Target: PTS sugar transporter subunit IIA from Faecalicoccus pleomorphus.

Target sequence: MEERLSIFIFNHGRFGEELIKSAELITGKIDNIQAFSLLPGMSIEDFYETVKEPVQKKEGKKLILCDLFGGTPCNVAMMISLQQKIDIVCGVNLPMLIDVVLSRGSGKSLDEIVKGALETGQKSVSTPEKIQRG

Starting minibinder sequence: MTEKDKRAKDLHRRFKAVAEQFKDEPGSKEEIRFMIKILKDPAKNEEDRERFKGIIEMLEKYL

Computed backbone of the complex, before any changes:
């Protein structure tokens, strides 16, 4: 019935665009993904109007990755999710995005993809002195 | 519990979490007012209006 999970990145500046390019250096071309940038001078209403139709037009399951919890992009993602189930994960980084891209191709459910994204994103924040526990 | 009930409960939790996170930021009240506007504005059936009423009342506490 449905195609691949649609991935959206809602973010400040051009962070999401560059994050996708960086991920593609590792994964190859990524289909069905789009970044939306909150640019200088844009209000929450401006951003909402920018993202509403492109996100609503996509069919099937959707995941929004935001750069900052409680920031305008995240708040808009919350409002977009009023009409349909769209999962939101904040604090996106490169390992998280790569994990989501690989996971959506593996037959995992959206709930499993969200869990993996959170886990991977958090574990990737480390230092060379990191001590493993087993 | 229905899927609609689970979703409504999840939305309430999510809106509360974000409001708490940014309540002290400059401009937070303007953004909260816009959220309330969106929750009220859509041409929705009575069920959706009732479902969002609790979220609206909660958000108003931050104004």
């Amino acid at each position: 019935m449905e195609e691949r999970l649609s991935i959206f990145i809602f973010n400040h500046g051009r962070f999401g665009e560059e994050l996708i390019k960086s991920a593609e250096l590792i994964t190859g071309k990524i289909d069905n993904i789009q970044a939306f940038s909150l640019l200088p001078g844009m209000s929450i209403e401006d951003f909402y109007e920018t993202v509403k139709e492109p996100v609503q037009k996509k069919e099937g399951k959707k995941l929004i990755l935001c750069d900052l919890f409680g920031g305008t992009p995240c708040n808009v993602a919350m409002m977009i999710s009023l009409q349909q189930k769209i999962d939101i994960v904040c604090g996106v980084n490169l390992p998280m995005l790569i994990d989501v891209v690989l996971s959506r191709g593996s037959g995992k459910s959206l709930d499993e993809i969200v869990k993996g994204a959170l886990e991977t994103g958090q574990k990737s924040v480390s230092t060379p002195e990191k001590i493993q526990r087993g | 519990m229905t899927e609609k009930d689970k979703r409504a409960k999840d939305l309430h939790r999510r809106f509360k979490a974000v409001a708490e996170q940014f309540k002290d930021e400059p401009g937070s009240k303007e953004e909260i007012r816009f959220m309330i506007k969106i929750l009220k504005d859509p041409a929705k059936n009575e069920e959706d209006r009732e479902r969002f009423k609790g979220i609206i009342e909660m958000l108003e506490k931050y104004l």

All structures here were computed, so every effect on binding is a prediction rather than a measurement.

## Mutant 1: p.Ala17Leu

Ala17, on binder helix 1, only grazed target Phe69. Swapping it for leucine left predicted affinity about the same, and the starting design remained the current lead. Leu17 did rest against Phe69, but the extra hydrophobic contact apparently added little.

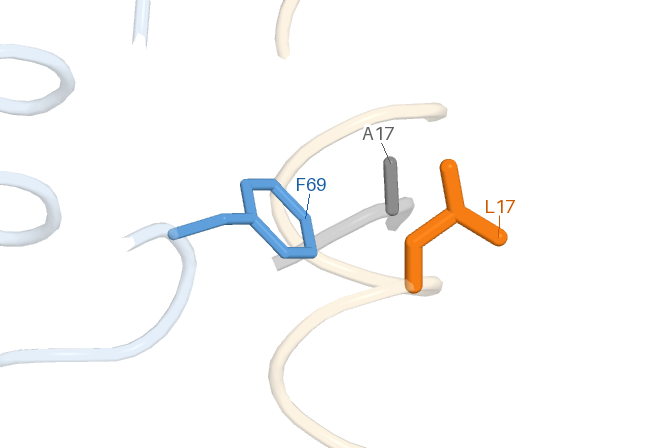
The p.Ala17Leu swap beside target Phe69, with the old side chain in gray, the new one in orange and the target in blue. Throughout, dashed lines are the polar contacts of just the one model drawn; the text counts only contacts that most of the models share.

## Mutant 2: p.Glu31Leu

Glu31, on binder helix 2, lay against target Ile44 and hydrogen-bonded to target Thr72 and Asn75. The leucine mutant was far less likely to bind, by the model, and was dropped. No reliable bound arrangement emerged. A leucine side chain cannot form hydrogen bonds, so the swap probably removed a polar anchor.

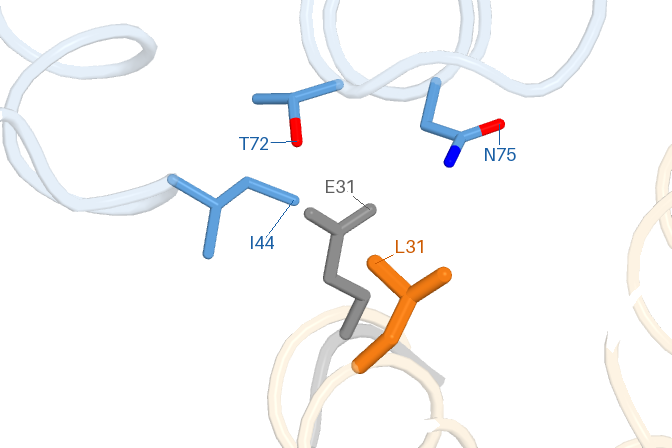
The p.Glu31Leu swap with target Ile44, Thr72 and Asn75.

## Mutant 3: p.Arg7Lys and p.Arg14Phe

On binder helix 1, Arg7 hydrogen-bonded to the backbone of target Ser81, and Arg14 leaned on target Met78. Together, the swaps were expected neither to help nor to hurt, and were not kept. Lys7 only brushed Ser81, while Phe14 reached target Phe69, Cys74 and Met78. A loss may have offset a gain, or both may have mattered little.

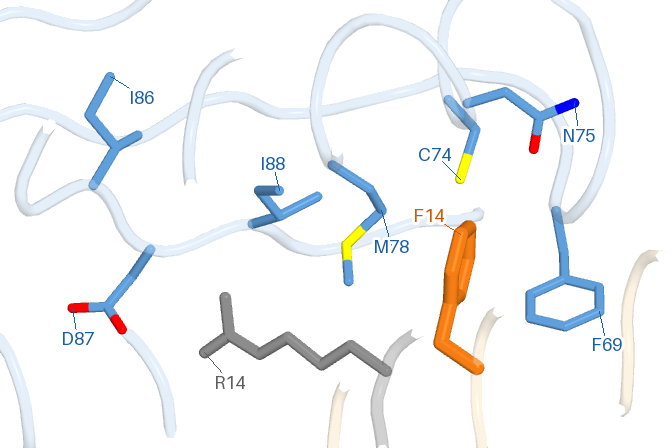
The p.Arg14Phe swap with target Phe69, Cys74, Asn75 and Met78 among the residues drawn.

## Mutant 4: p.Met35Gln

Met35, on binder helix 2, touched target Asn75 and Met79. Glutamine was expected to reduce affinity, so methionine stayed. Gln35 retained only the Met79 contact, and its polar amide likely suited this partly hydrophobic spot less well.

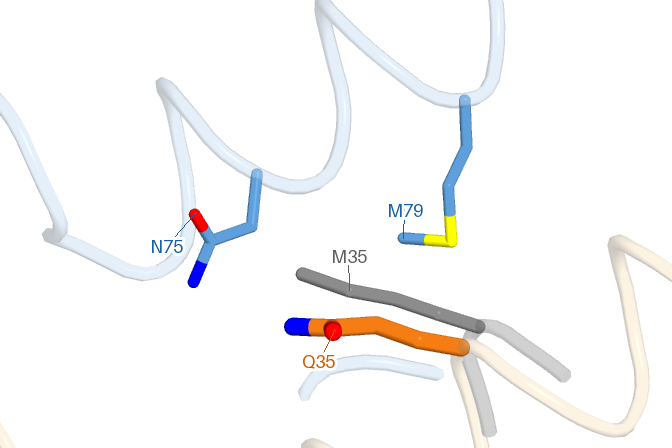
The p.Met35Gln swap near target Asn75 and Met79.

## Mutant 5: p.Arg7Asp

This swap reversed the charge of binder Arg7, which bonded to the backbone of target Ser81. It was expected to enhance affinity, and the mutant became the current lead.

Asp7 had no lasting target contact. Binder Glu31 gained packing against target Thr72, while binder Arg14 and Met35 eased away from target Met78 and Asn75, respectively. These contacts did not clearly explain the gain. An acidic residue near the start of helix 1 may have stabilized it through the helix dipole.

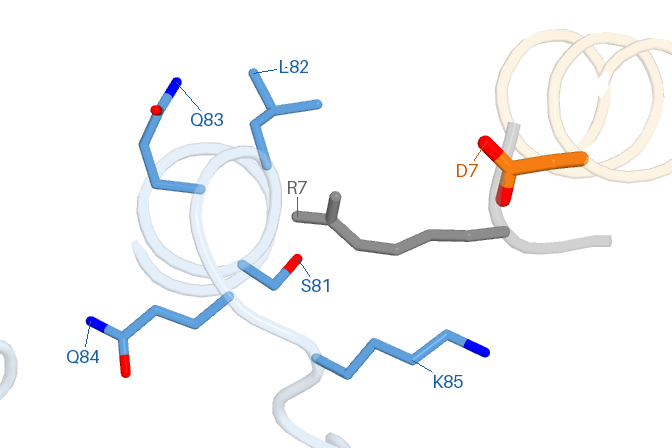
The p.Arg7Asp swap with target residues Ser81 through Lys85.

## Mutant 6: p.Ile38Trp

Ile38, on binder helix 2, sat against target Tyr48 and Met79. With tryptophan there, the design was more likely to bind, by the model. It became the current lead, carrying both Asp7 and Trp38.

Trp38 kept both contacts, extended to target Leu82 and Gln83, and hydrogen-bonded to Tyr48. Binder Arg51 also gained a hydrogen bond to the Leu82 backbone. The broad indole ring and new bonds seemingly outweighed the loss of binder Lys37's salt bridge to target Glu45, and of packing by binder Met35 and Leu39 against target Met79 and Leu82, respectively.

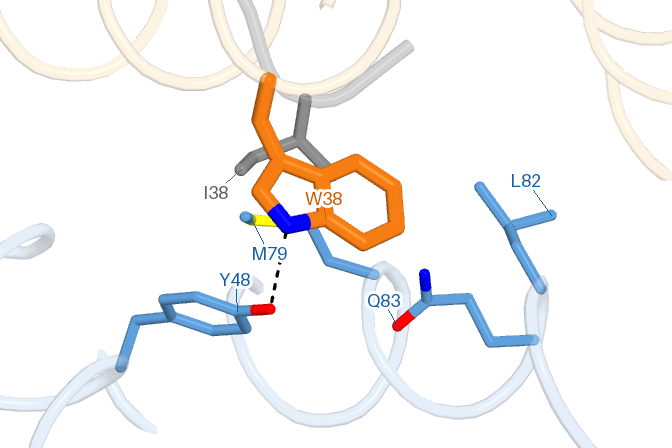
The p.Ile38Trp swap among target Tyr48, Met79, Leu82 and Gln83.

## Mutant 7: p.Glu31Asp

Binder Glu31, which touched target Ile44 and Thr72 and hydrogen-bonded to Thr72 and Asn75, was shortened by one carbon. The swap was expected to hurt and was set aside. Asp31 kept the same partners, and binder Met35 regained packing, but binder Gln21 lost target Gly70 and binder Arg51 lost its backbone bond. Reaching those partners with a shorter side chain may have shifted the whole binder.

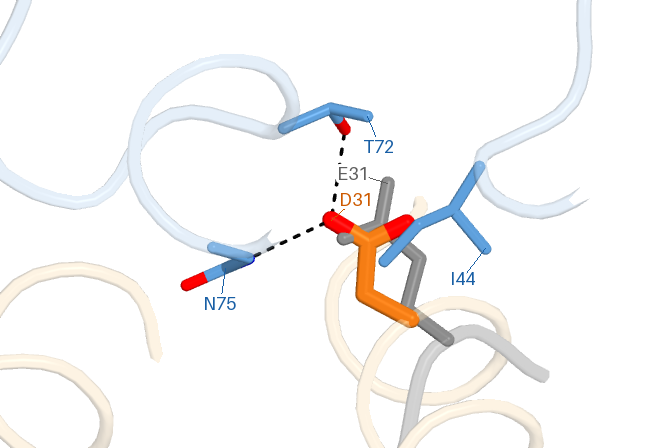
The p.Glu31Asp swap facing target Ile44, Thr72 and Asn75.

## Mutant 8: p.Phe22Pro

Phe22, late in binder helix 1, rested on target Asn75. Proline was expected to reduce affinity sharply, and the current lead stood. The model could not place this mutant with confidence. Proline removed both the aromatic ring and a backbone hydrogen-bond donor, probably disturbing the helix as well as the contact.

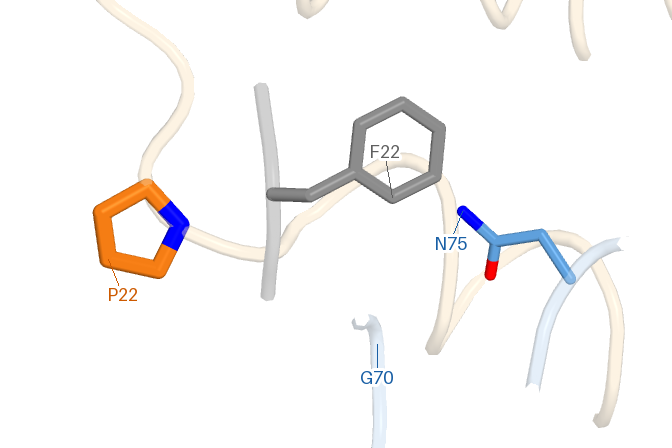
The p.Phe22Pro mutant laid onto the earlier design's pose, with target Gly70 and Asn75.

## Mutant 9: p.Met35Ala

In the current lead, binder Met35 only skimmed target Ile44, Asn75 and Met79. Trimming it to alanine made binding much less likely, by the model, and the swap was discarded. No dependable pose was found. Since glutamine had also fared worse, a long nonpolar side chain was probably needed to fill space here or support the binder's fold.

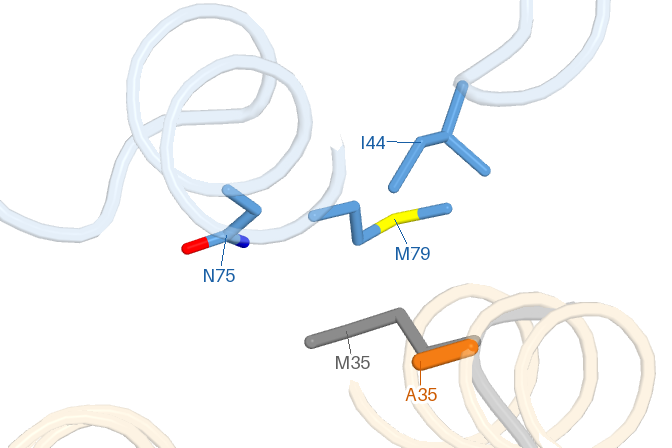
The p.Met35Ala swap with target Ile44, Asn75 and Met79.

## Mutant 10: p.Trp38Phe

Binder Trp38 spanned target Tyr48, Met79, Leu82 and Gln83 and hydrogen-bonded to Tyr48. Phenylalanine was expected to reduce affinity, so tryptophan was retained. Phe38 lost that bond and the Leu82 contact, and binder Arg51 let go of the Leu82 backbone. Tryptophan's advantage over both isoleucine and phenylalanine likely came from its size and its ring NH.

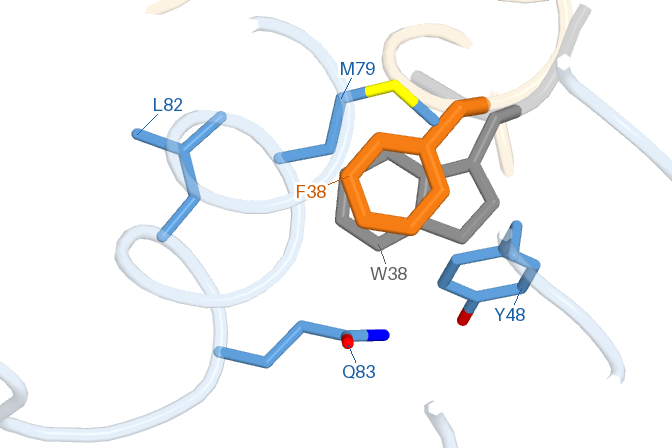
The p.Trp38Phe swap beside target Tyr48, Met79, Leu82 and Gln83.

## Mutant 11: p.Gln21His

Gln21, on binder helix 1, lay along the target loop at Phe69 and Gly70. By the model, the histidine mutant was about as likely to bind, and the current lead was unchanged. His21 touched Phe69 and hydrogen-bonded to its backbone but left Gly70, perhaps an even trade.

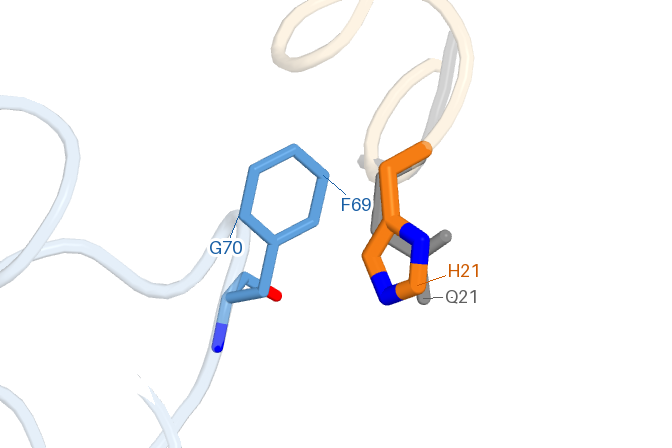
The p.Gln21His swap at target Phe69 and Gly70.

## Mutant 12: p.Lys4Leu and p.Asp7Arg

Neither Lys4 nor Asp7, early in binder helix 1, contacted the target consistently. The paired swaps were expected to hurt and were not carried forward.

Leu4 met target Gln83, while Arg7 touched target Lys85, bonded to the Ile86 backbone and formed a salt bridge with Asp87. Binder Leu11 and Phe15 also gained contacts, but binder Gln21 and Phe22 lost theirs with target Phe69, Gly70 and Asn75. Engaging one end of the helix may have lifted the other. The outcome fit the earlier preference for Asp7, although the two swaps could not be separated here.

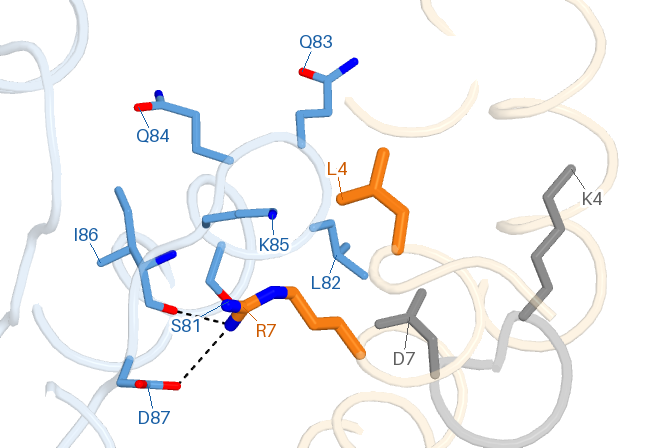
The p.Lys4Leu and p.Asp7Arg swaps, with the old binder laid onto the new pose near target Ser81 through Asp87.

## Mutant 13: p.Arg51Ile

Arg51, on binder helix 3, donated a hydrogen bond to the backbone of target Leu82. Isoleucine was expected to reduce affinity greatly and was rejected. Ile51 made no persistent target contact. Short and nonpolar, it could not replace a bond that probably helped fasten helix 3 to the target.

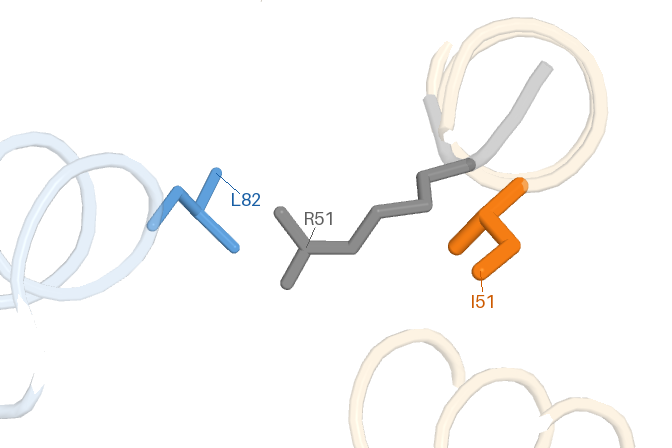
The p.Arg51Ile swap with target Leu82.

## Mutant 14: p.Phe52Ile

Phe52, also on binder helix 3, pressed against target Leu82. This swap was expected to hurt badly, and the current lead held. Ile52 hardly reached Leu82, and binder Arg51 lost its bond. Binder Arg14 regained target Met78, but binder Lys44 came near the like-charged target Lys52. The aromatic ring may have both covered Leu82 and positioned its own helix.

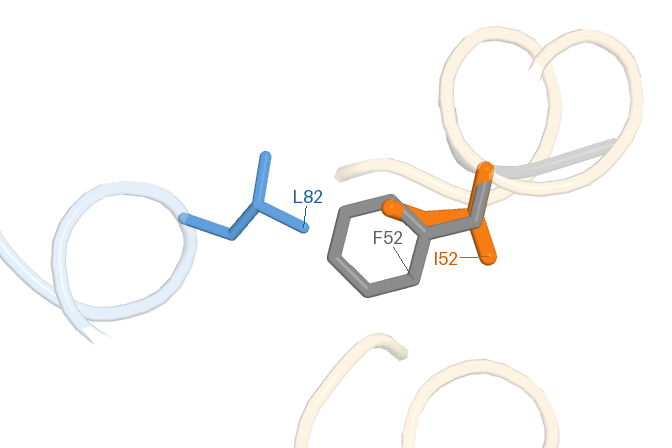
The p.Phe52Ile swap next to target Leu82.

## Mutant 15: p.His12Lys and p.Arg14Lys

On binder helix 1, His12 had no regular target partner and Arg14 only grazed target Met78. The two lysines together were expected to enhance affinity, and they joined Asp7 and Trp38 in the current lead. Lys12 still had no partner and Lys14 still only grazed Met78, so the contacts did not explain the gain. Helix stability may have improved, but neither swap could be credited alone.

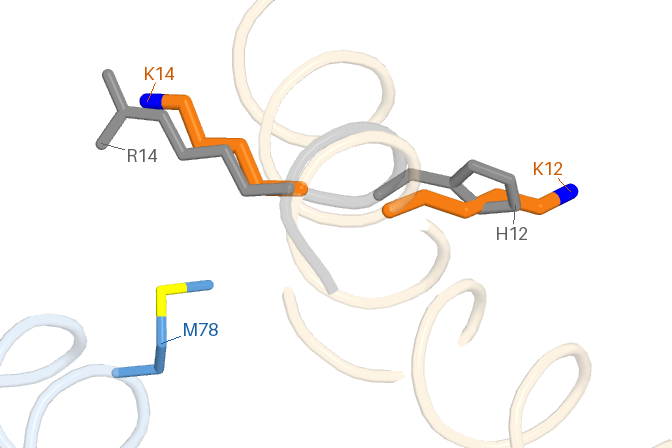
The p.His12Lys and p.Arg14Lys swaps with target Met78.

## Mutant 16: p.Glu31Arg and p.Phe34Leu

On binder helix 2, Glu31 touched target Ile44 and bonded to Thr72 and Asn75, while Phe34 covered target Ile44, Glu45, Tyr48 and Met79. By the model, the double mutant was far less likely to bind, and it was abandoned. It yielded no trustworthy pose. Charge reversal at the already sensitive position 31 was a plausible cause, though losing the ring at 34 could have contributed.

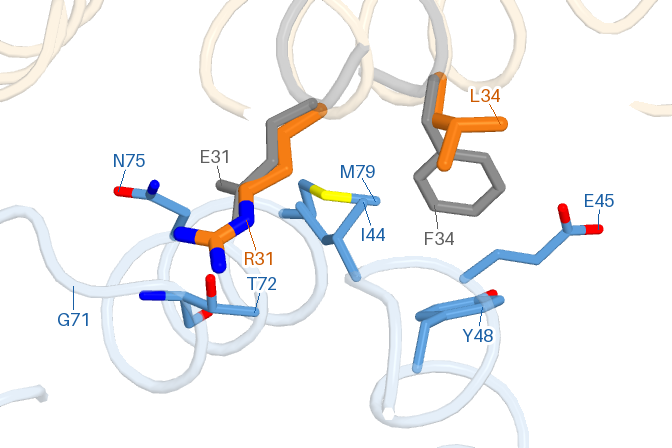
The p.Glu31Arg and p.Phe34Leu mutant laid onto the earlier design's pose, with target residues including Ile44, Tyr48, Thr72, Asn75 and Met79.

## Mutant 17: p.Ser28Ile

Ser28, at the start of binder helix 2, had no stable contact with the target. Isoleucine was expected to hurt substantially, so serine stayed. Ile28 found no partner either. Binder Phe15 and Met35 gained target Met79, while binder Gln21 lost target Gly70 and binder Phe22 lost target Asn75. Serine often caps the start of a helix, and losing such a cap may have rearranged the neighboring turn.

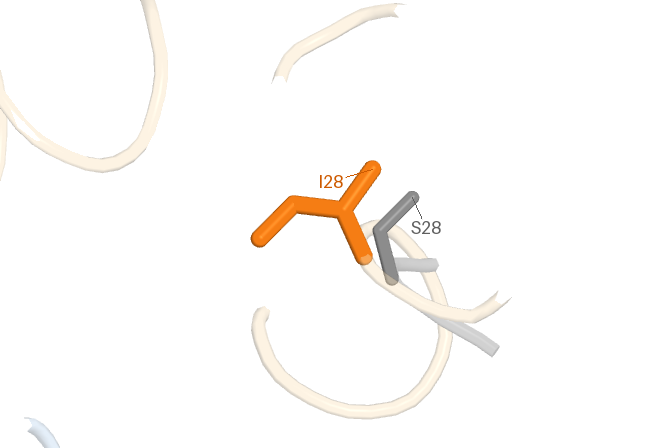
The p.Ser28Ile swap, with no target residue close enough to draw.

## Mutant 18: p.Ala17Val

Binder Ala17 still made only glancing contact with target Phe69. Valine left the design less likely to bind, by the model, and was not adopted. Val17 met Phe69, and helix 1 gained contacts with target Met78 and Met79, but binder Phe15 lost target Leu82 and binder Gln21 lost target Phe69 and Gly70. Because leucine had been tolerated in the starting design, valine's branching near the backbone, which suits helices poorly, was a likelier cause than size.

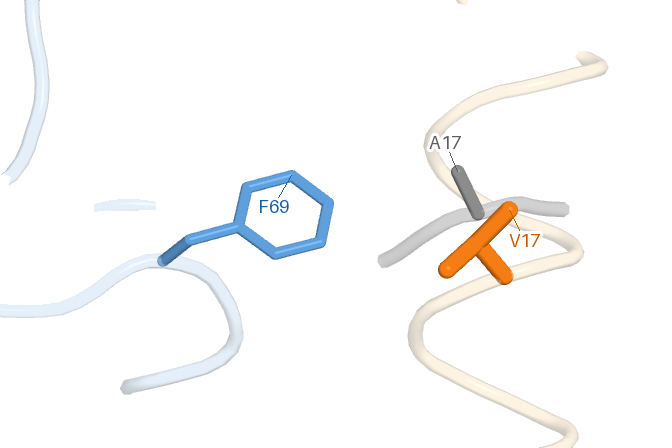
The p.Ala17Val swap beside target Phe69.

## Mutant 19: p.Gln21Arg

Binder Gln21 contacted target Phe69 and Gly70. Arginine was expected to reduce affinity, and glutamine was kept. Arg21 touched only Phe69. Like histidine it gave up Gly70, but it formed no backbone bond in return, which may explain why it fared worse.

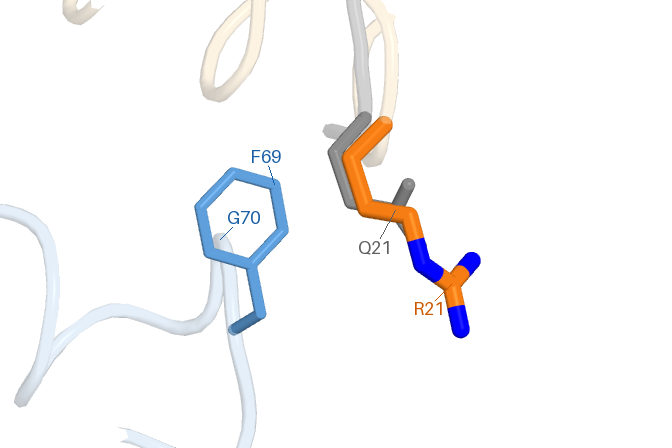
The p.Gln21Arg swap near target Phe69 and Gly70.

## The final design and the target's preferences

The best design was mutant 15, carrying p.Arg7Asp, p.His12Lys, p.Arg14Lys and p.Ile38Trp. By the model, it was far more likely to bind than the starting design, and its interface was predicted with confidence.

Final sequence: MTEKDKDAKDLKRKFKAVAEQFKDEPGSKEEIRFMIKWLKDPAKNEEDRERFKGIIEMLEKYL

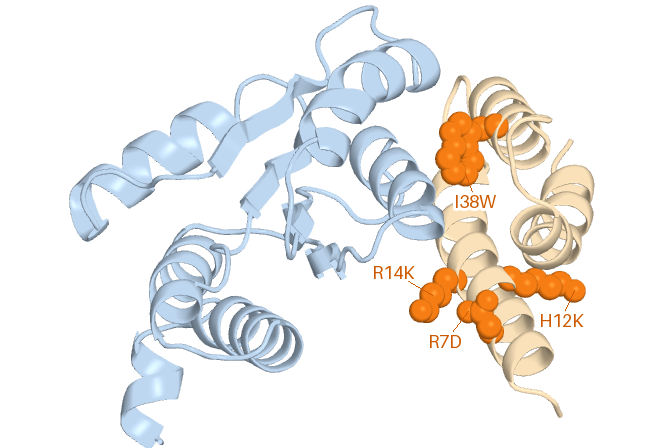
The final complex, with the target in pale blue, the binder in pale orange and the side chains that differ from the start as orange spheres.

The predictions favored a hydrophobic binder face held by well-placed hydrogen bonds. Binder Phe34 and Trp38 covered target Tyr48 and Met79, with tryptophan preferred over isoleucine or phenylalanine at 38. Binder Leu11, Phe15 and Phe52 gathered around target Leu82, and position 35 did best with a long nonpolar methionine. The favored polar anchors were a full-length glutamate at binder position 31, for target Thr72 and Asn75, and arginine at 51, for the target Leu82 backbone. Binder Val18, Gln21 and Phe22 held the region around target Phe69 and Asn75, with histidine tolerated at 21. Away from firm contacts, the model preferred binder Asp7, Ser28 and the Lys12 and Lys14 pair.

The predictions argued against shortening or removing the acid at binder position 31, shrinking residues 35, 38, 51 or 52, and placing proline at 22, valine at 17, isoleucine at 28 or arginine at 21. They also disfavored added contacts that came at the cost of the binder's hold on the target loop at Phe69 and Gly70.